Biochemist: The target is a resolvase/invertase-type recombinase catalytic domain-containing protein from Actinomycetes.

Its sequence: MRFAFYGRMSTSEFQDARTSRAWQRSVSEELVEGVGEVVVEFFDEGRSRRWSWWERPAASALLAAAESRDREFDAVVVGEYERAFYGDQFRDVVARLNAVDVQVWLPEAGGPVELDSPVHLALMTLLGAQAQREVARARHRVWRR

The starting minibinder: SPRSLEEELEKLRKFLKYRKRRARFYLYIAKYSPDEEAREEAEENIRTFRAIRRVVVEMVRKLMELLEEENQ

Every structure and binding outcome here comes from prediction rather than measurement.

In the first round, is E44Q harmful or helpful?

Structural biologist: Neither, by prediction. Glu44, on the binder's second helix, rests against target Arg137, whereas glutamine finds no lasting partner. That contact seems dispensable, and the starting design stays.

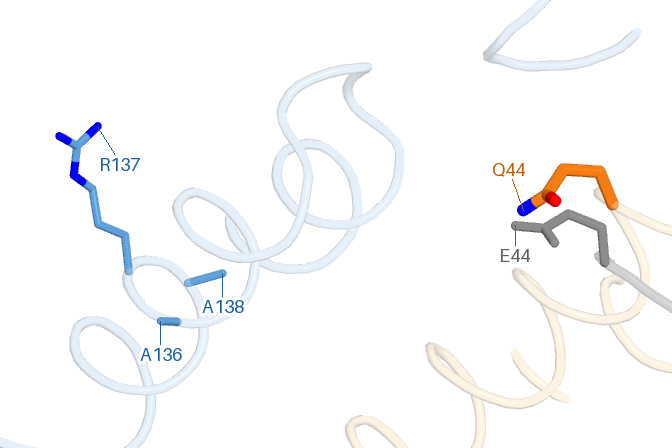
E44Q near target Arg137, with the old side chain gray, the new one orange and target residues blue. Throughout, dashed lines are the polar contacts of just the one model drawn; the text goes by what most predictions agree on, which may be fewer bonds.

Biochemist: How would you characterise the outcome of Y18R?

Structural biologist: Impaired binding is predicted. Tyr18, on the binder's first helix, hydrogen-bonds to target Glu80 and lies against Pro107 and Glu108. Arginine touches target Pro107 and Gly110 but lets go of both glutamates. Despite the acidic surroundings, a hydroxyl-bearing ring seems to fit better than a flexible positive side chain.

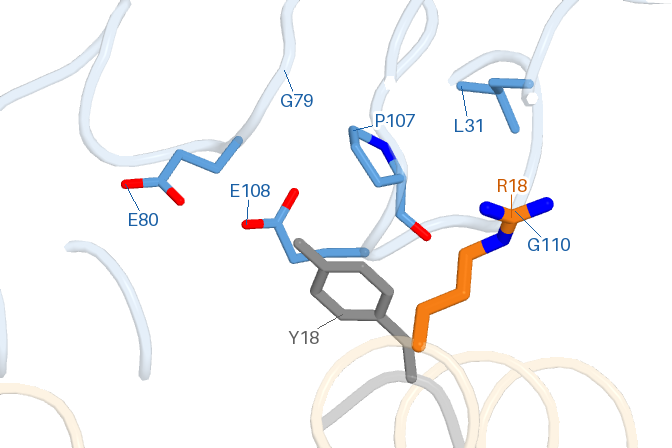
Y18R with target Glu80, Pro107, Glu108 and Gly110.

Biochemist: With F15E, is binding tightened or loosened?

Structural biologist: Greatly loosened, the prediction says. Binder Phe15, on the first helix, nestles against target Glu108, Leu123 and Leu127. The variant cannot be placed reliably, so its contacts are unknown. Burying a negative charge beside leucines and another glutamate is probably costly.

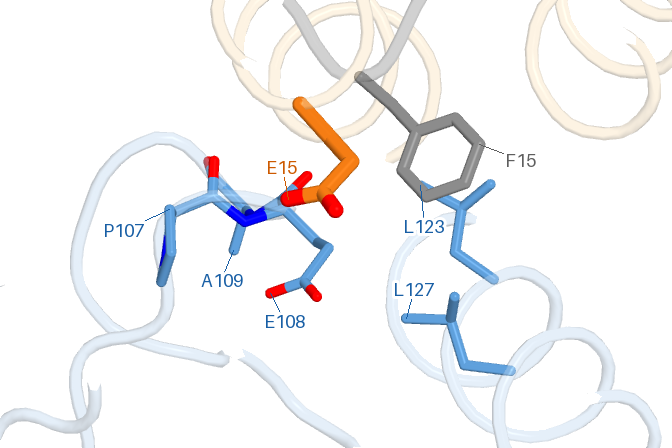
F15E laid onto the earlier design's pose, near target Glu108, Leu123 and Leu127.

Biochemist: Does R22S improve recognition of the target?

Structural biologist: Yes, predicted recognition improves, and this becomes the best design so far. Binder Arg22, on the first helix, forms a salt bridge with target Glu80, while serine only grazes Glu80 and Trp23. The binder shifts, bringing its Tyr18 against target Val27, and its Arg21 and Phe25 against target Trp23. A smaller side chain may let its neighbours settle, outweighing the lost bridge.

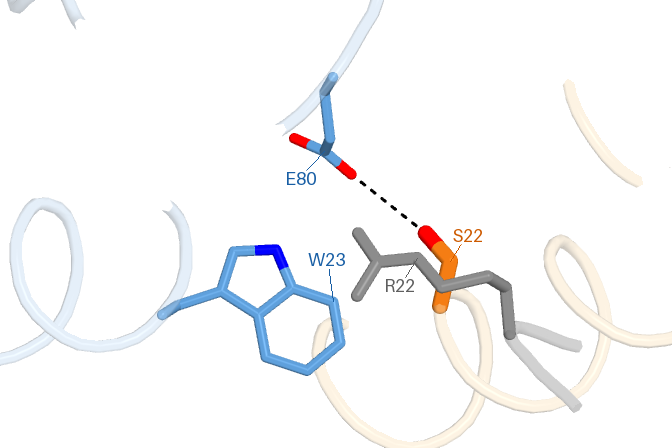
R22S with target Trp23 and Glu80.

Biochemist: With Ser22 carried forward, does T48D help or harm?

Structural biologist: It harms predicted binding. Binder Thr48, on the second helix, has no stable contact at this stage. Aspartate meets target Gln130 and bridges to Arg133 and Arg137, but sits near the negative Glu134. The pose moves, and binder Tyr18 and Arg21 lose their recently gained packing. Repulsion and displacement may cost more than the salt bridges return.

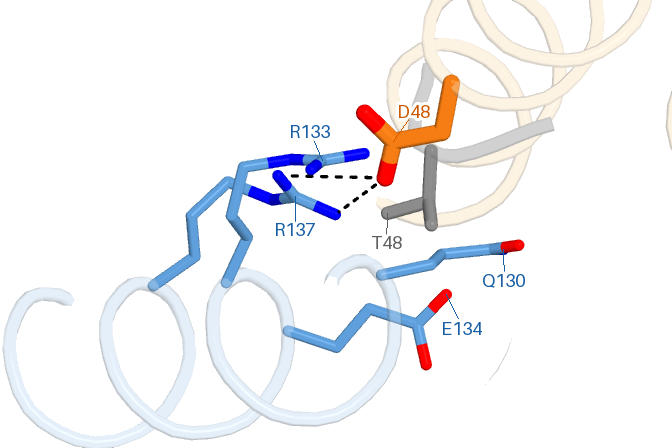
T48D with target Gln130, Arg133, Glu134 and Arg137.

Biochemist: What is the binding outcome of N45L?

Structural biologist: Impaired, as modelled. Binder Asn45, on the second helix, brushes target Glu82, and leucine holds on to nothing there. This polar patch may suit a hydrophobic side chain poorly, though so faint a contact explains little.

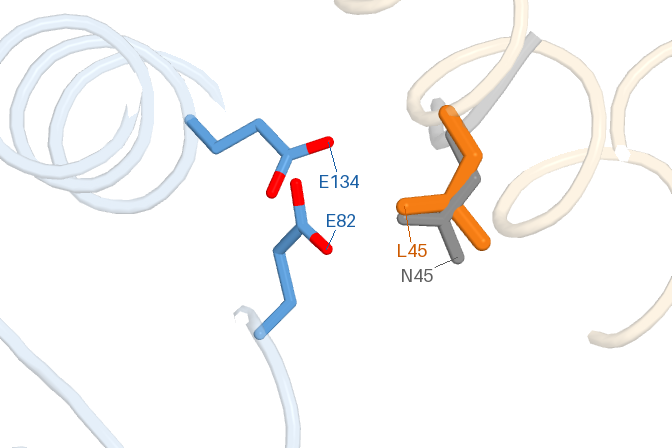
N45L with target Glu82 and Glu134.

Biochemist: Does R21Q tighten or loosen binding?

Structural biologist: It is expected to loosen it. From the first helix, binder Arg21 lies against target Trp23 and pairs with Glu30. Glutamine, shorter and uncharged, keeps neither interaction, so either loss could be responsible.

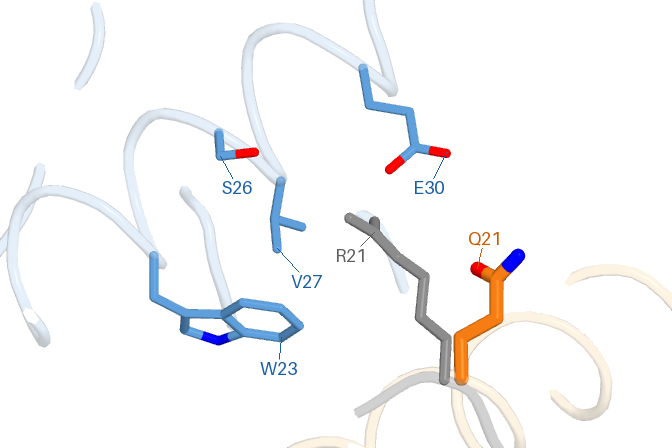
R21Q with target Trp23 and Glu30.

Biochemist: Does D35N confer better recognition?

Structural biologist: No, computed recognition is about the same. Asp35, in the loop between the binder's helices, touches target Phe14; asparagine instead hydrogen-bonds to target Gln15. It looks like an even trade, and the replacement is not kept.

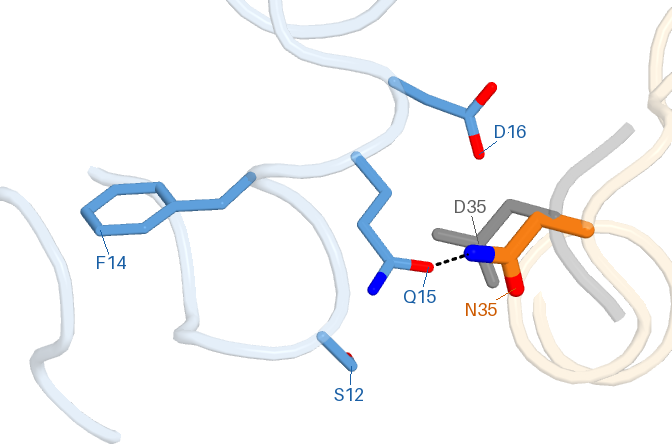
D35N with target Phe14 and Gln15.

Biochemist: Is E41Q+L66Q harmful or helpful?

Structural biologist: Harmful, according to the prediction. Neither position, both on the binder's second helix, engages the target steadily before or after. Elsewhere, binder Tyr18 loses its packing with target Val27, and binder Tyr26 with target Glu80. The effect may be indirect, and neither replacement can be blamed alone.

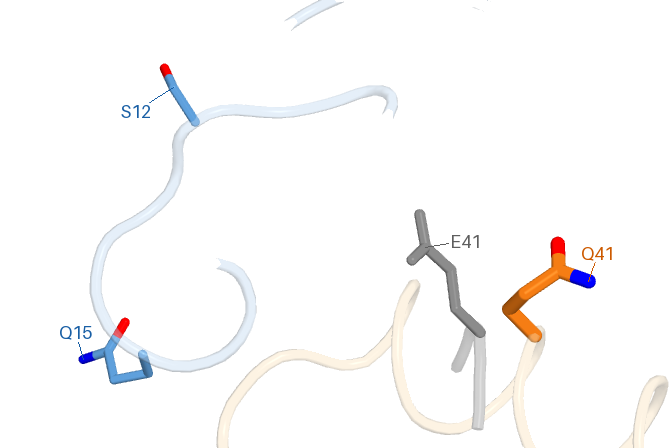
E41Q with target Ser12 and Gln15.

Biochemist: How does binding fare with L66F?

Structural biologist: It is predicted to suffer. Neither side chain makes lasting target contact, although binder Arg3 loses its salt bridge and packing with target Glu114. Leucine might help the binder's own helices fit together, but the local contacts offer no explanation.

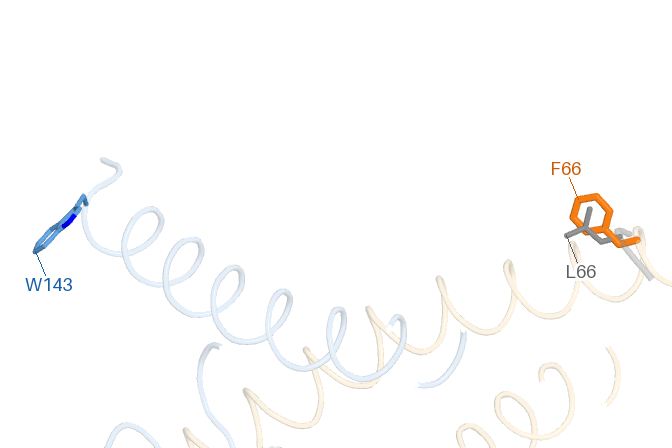
L66F with target Trp143.

Biochemist: With R19K+A38Y, is binding tightened or loosened?

Structural biologist: Tightened, going by the model, and both replacements join the best design so far. On the first helix, binder Arg19 bridges to target Glu108, whereas lysine only skims Glu108 and Leu127. On the second, binder Ala38 has no steady partner, while tyrosine reaches target Ser12, Glu13 and Asp16, hydrogen-bonding to Glu13. The adjoining binder loop gains contacts too. A broader interface is a plausible reason, but neither replacement is tested alone.

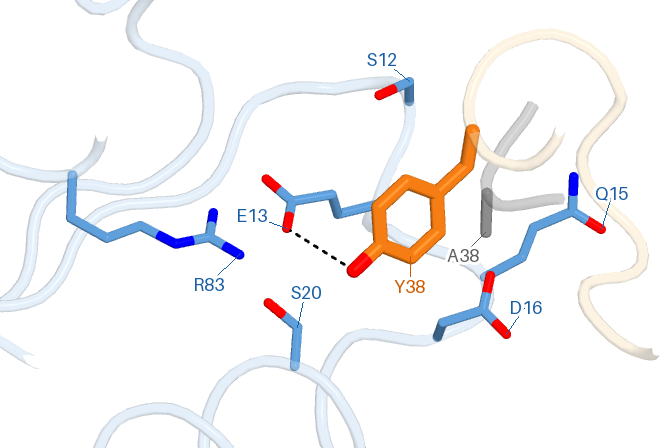
A38Y with target Ser12, Glu13 and Asp16.

Biochemist: Does F25Y+E44Q improve recognition from there?

Structural biologist: No, predicted recognition is essentially unaffected, so neither is kept. Either ring at binder position 25, on the first helix, covers target Thr19 and Trp23. Binder Glu44 now bridges to target Arg137 but sits near Glu134; glutamine gives up the bridge and hydrogen-bonds to Glu134. Lost attraction and relieved repulsion may cancel.

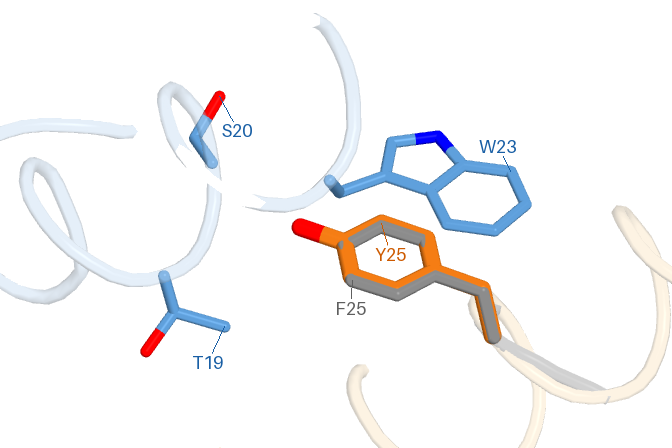
F25Y with target Thr19 and Trp23.

Biochemist: Is P34K+K62Q helpful or harmful?

Structural biologist: Neither, as computed, and the pair is set aside. Pro34 in the binder's loop leans on target Gln15, which lysine scarcely reaches, and binder Asp35 loses its hydrogen bond to that residue. On the second helix, binder Lys62 has no steady contact, and glutamine just grazes target Trp143. These peripheral contacts seem to matter little.

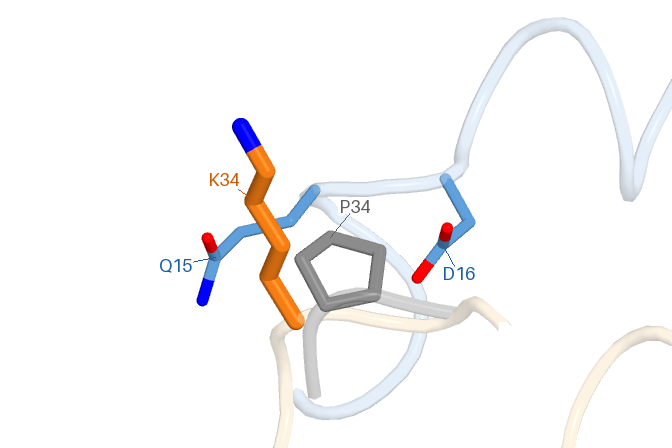
P34K with target Gln15 and Asp16.

Biochemist: How would you characterise V56L?

Structural biologist: Binding is impaired in the prediction. Binder Val56, on the second helix, lightly touches target Leu123 and Leu126; leucine brushes only Leu123. Farther away, binder Pro34, Asp35 and Glu37 lose contacts with target Gln15 or Ser12, and binder Asp35 approaches the like-charged target Asp16. The extra bulk may disturb how the helices sit.

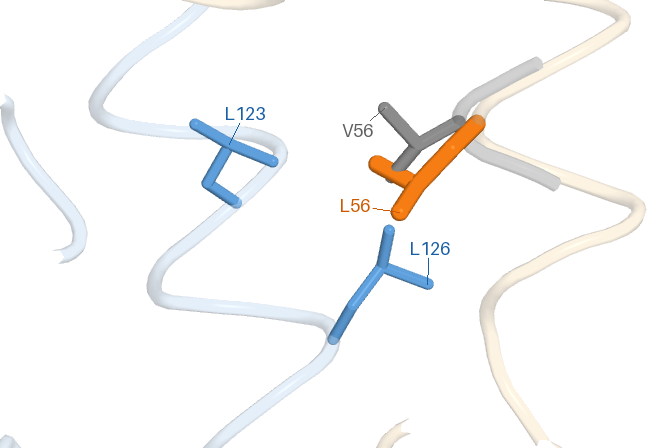
V56L with target Leu123 and Leu126.

Biochemist: Does K62Q alone tighten or loosen binding?

Structural biologist: Seemingly neither, in the model. Neither lysine nor glutamine has a lasting target partner here, so the charge appears unimportant. The binder keeps Lys62.

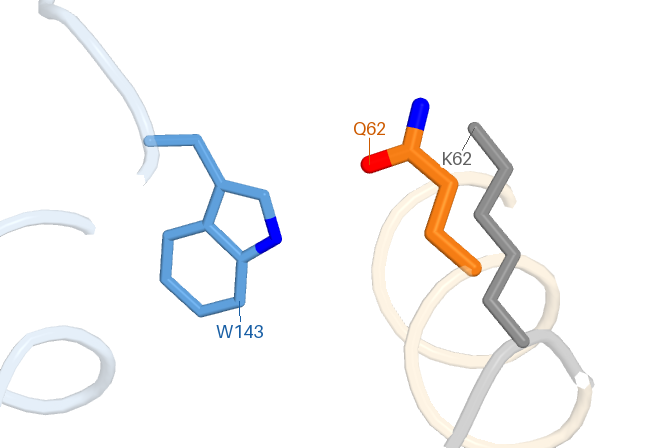
K62Q with target Trp143.

Biochemist: Does F25Y alone improve recognition?

Structural biologist: No, expected recognition hardly changes. Tyrosine sits against target Thr19 and Trp23 just as phenylalanine does, suggesting that the ring does the work and the hydroxyl adds little. Binder Phe25 stays.

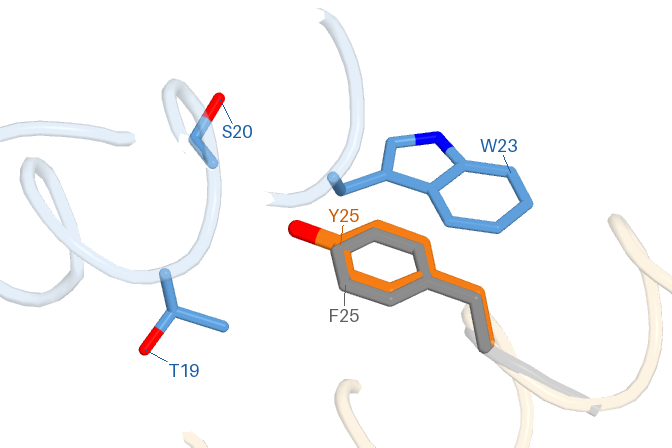
F25Y beside target Thr19, Ser20 and Trp23.

Biochemist: And is the combination F25Y+K62Q harmful or helpful?

Structural biologist: Neither, by prediction. The ring still meets target Thr19 and Trp23, and binder position 62 remains unengaged. Two individually neutral replacements stay neutral together and are not adopted.

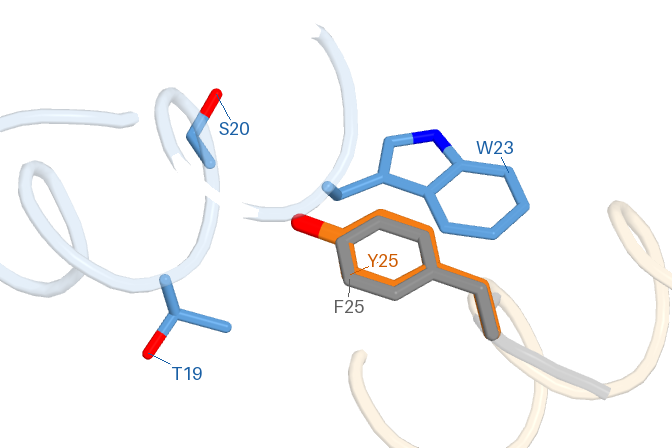
F25Y near target Thr19 and Trp23.

Biochemist: What is the binding outcome of R21H?

Structural biologist: Predicted binding is about unchanged, so arginine stays. Binder Arg21 now lies against target Trp23 and Val27, hydrogen-bonds to Ser26 and bridges to Glu30. Histidine retains only the Trp23 contact. Since glutamine loses that too and fares worse, packing against the tryptophan may matter more than charge, although those rounds start from different designs.

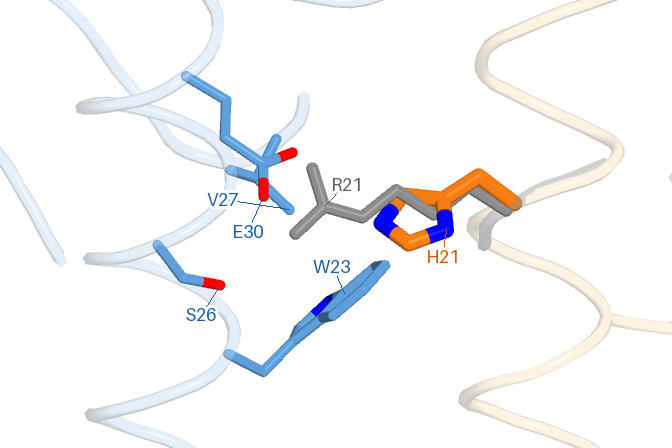
R21H with target Trp23, Ser26, Val27 and Glu30.

Biochemist: Which design comes out best overall?

Structural biologist: The one carrying R19K+R22S+A38Y. It is predicted to bind far better than the start, with a confidently modelled interface.

Its sequence: SPRSLEEELEKLRKFLKYKKRSARFYLYIAKYSPDEEYREEAEENIRTFRAIRRVVVEMVRKLMELLEEENQ

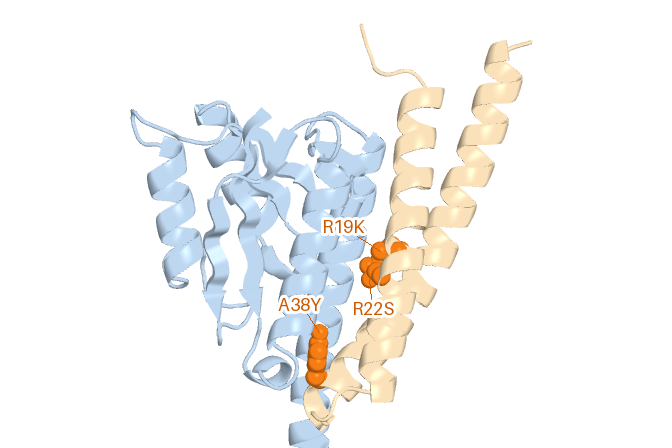
The whole final complex, with the target pale blue, the binder pale orange and the side chains changed by R19K+R22S+A38Y as orange spheres.

Biochemist: So what does this target want from a binder?

Structural biologist: The predictions favor aromatic side chains along the first helix. Binder Phe15 covers target Leu123 and Leu127, while binder Tyr18 combines packing with a hydrogen bond to target Glu80. Around target Trp23, they favor a small serine at binder position 22, arginine or histidine at 21, and phenylalanine or tyrosine at 25.

On the second helix, binder Ile52 and Val55 supply hydrophobic contact with target Leu126, though neither is varied. Binder Tyr38 extends the interface to target Ser12, Glu13 and Asp16, and is favored together with binder Lys19. Binder positions 34, 35, 44 and 62 tolerate the polar replacements tried.

The predictions argue against acidic side chains at binder positions 15 and 48, arginine at 18 or 22, glutamine at 21, leucine at 45 or 56, and phenylalanine at 66. Overall, they favor preserving the packing around target Trp23 and the leucine patch over adding salt bridges.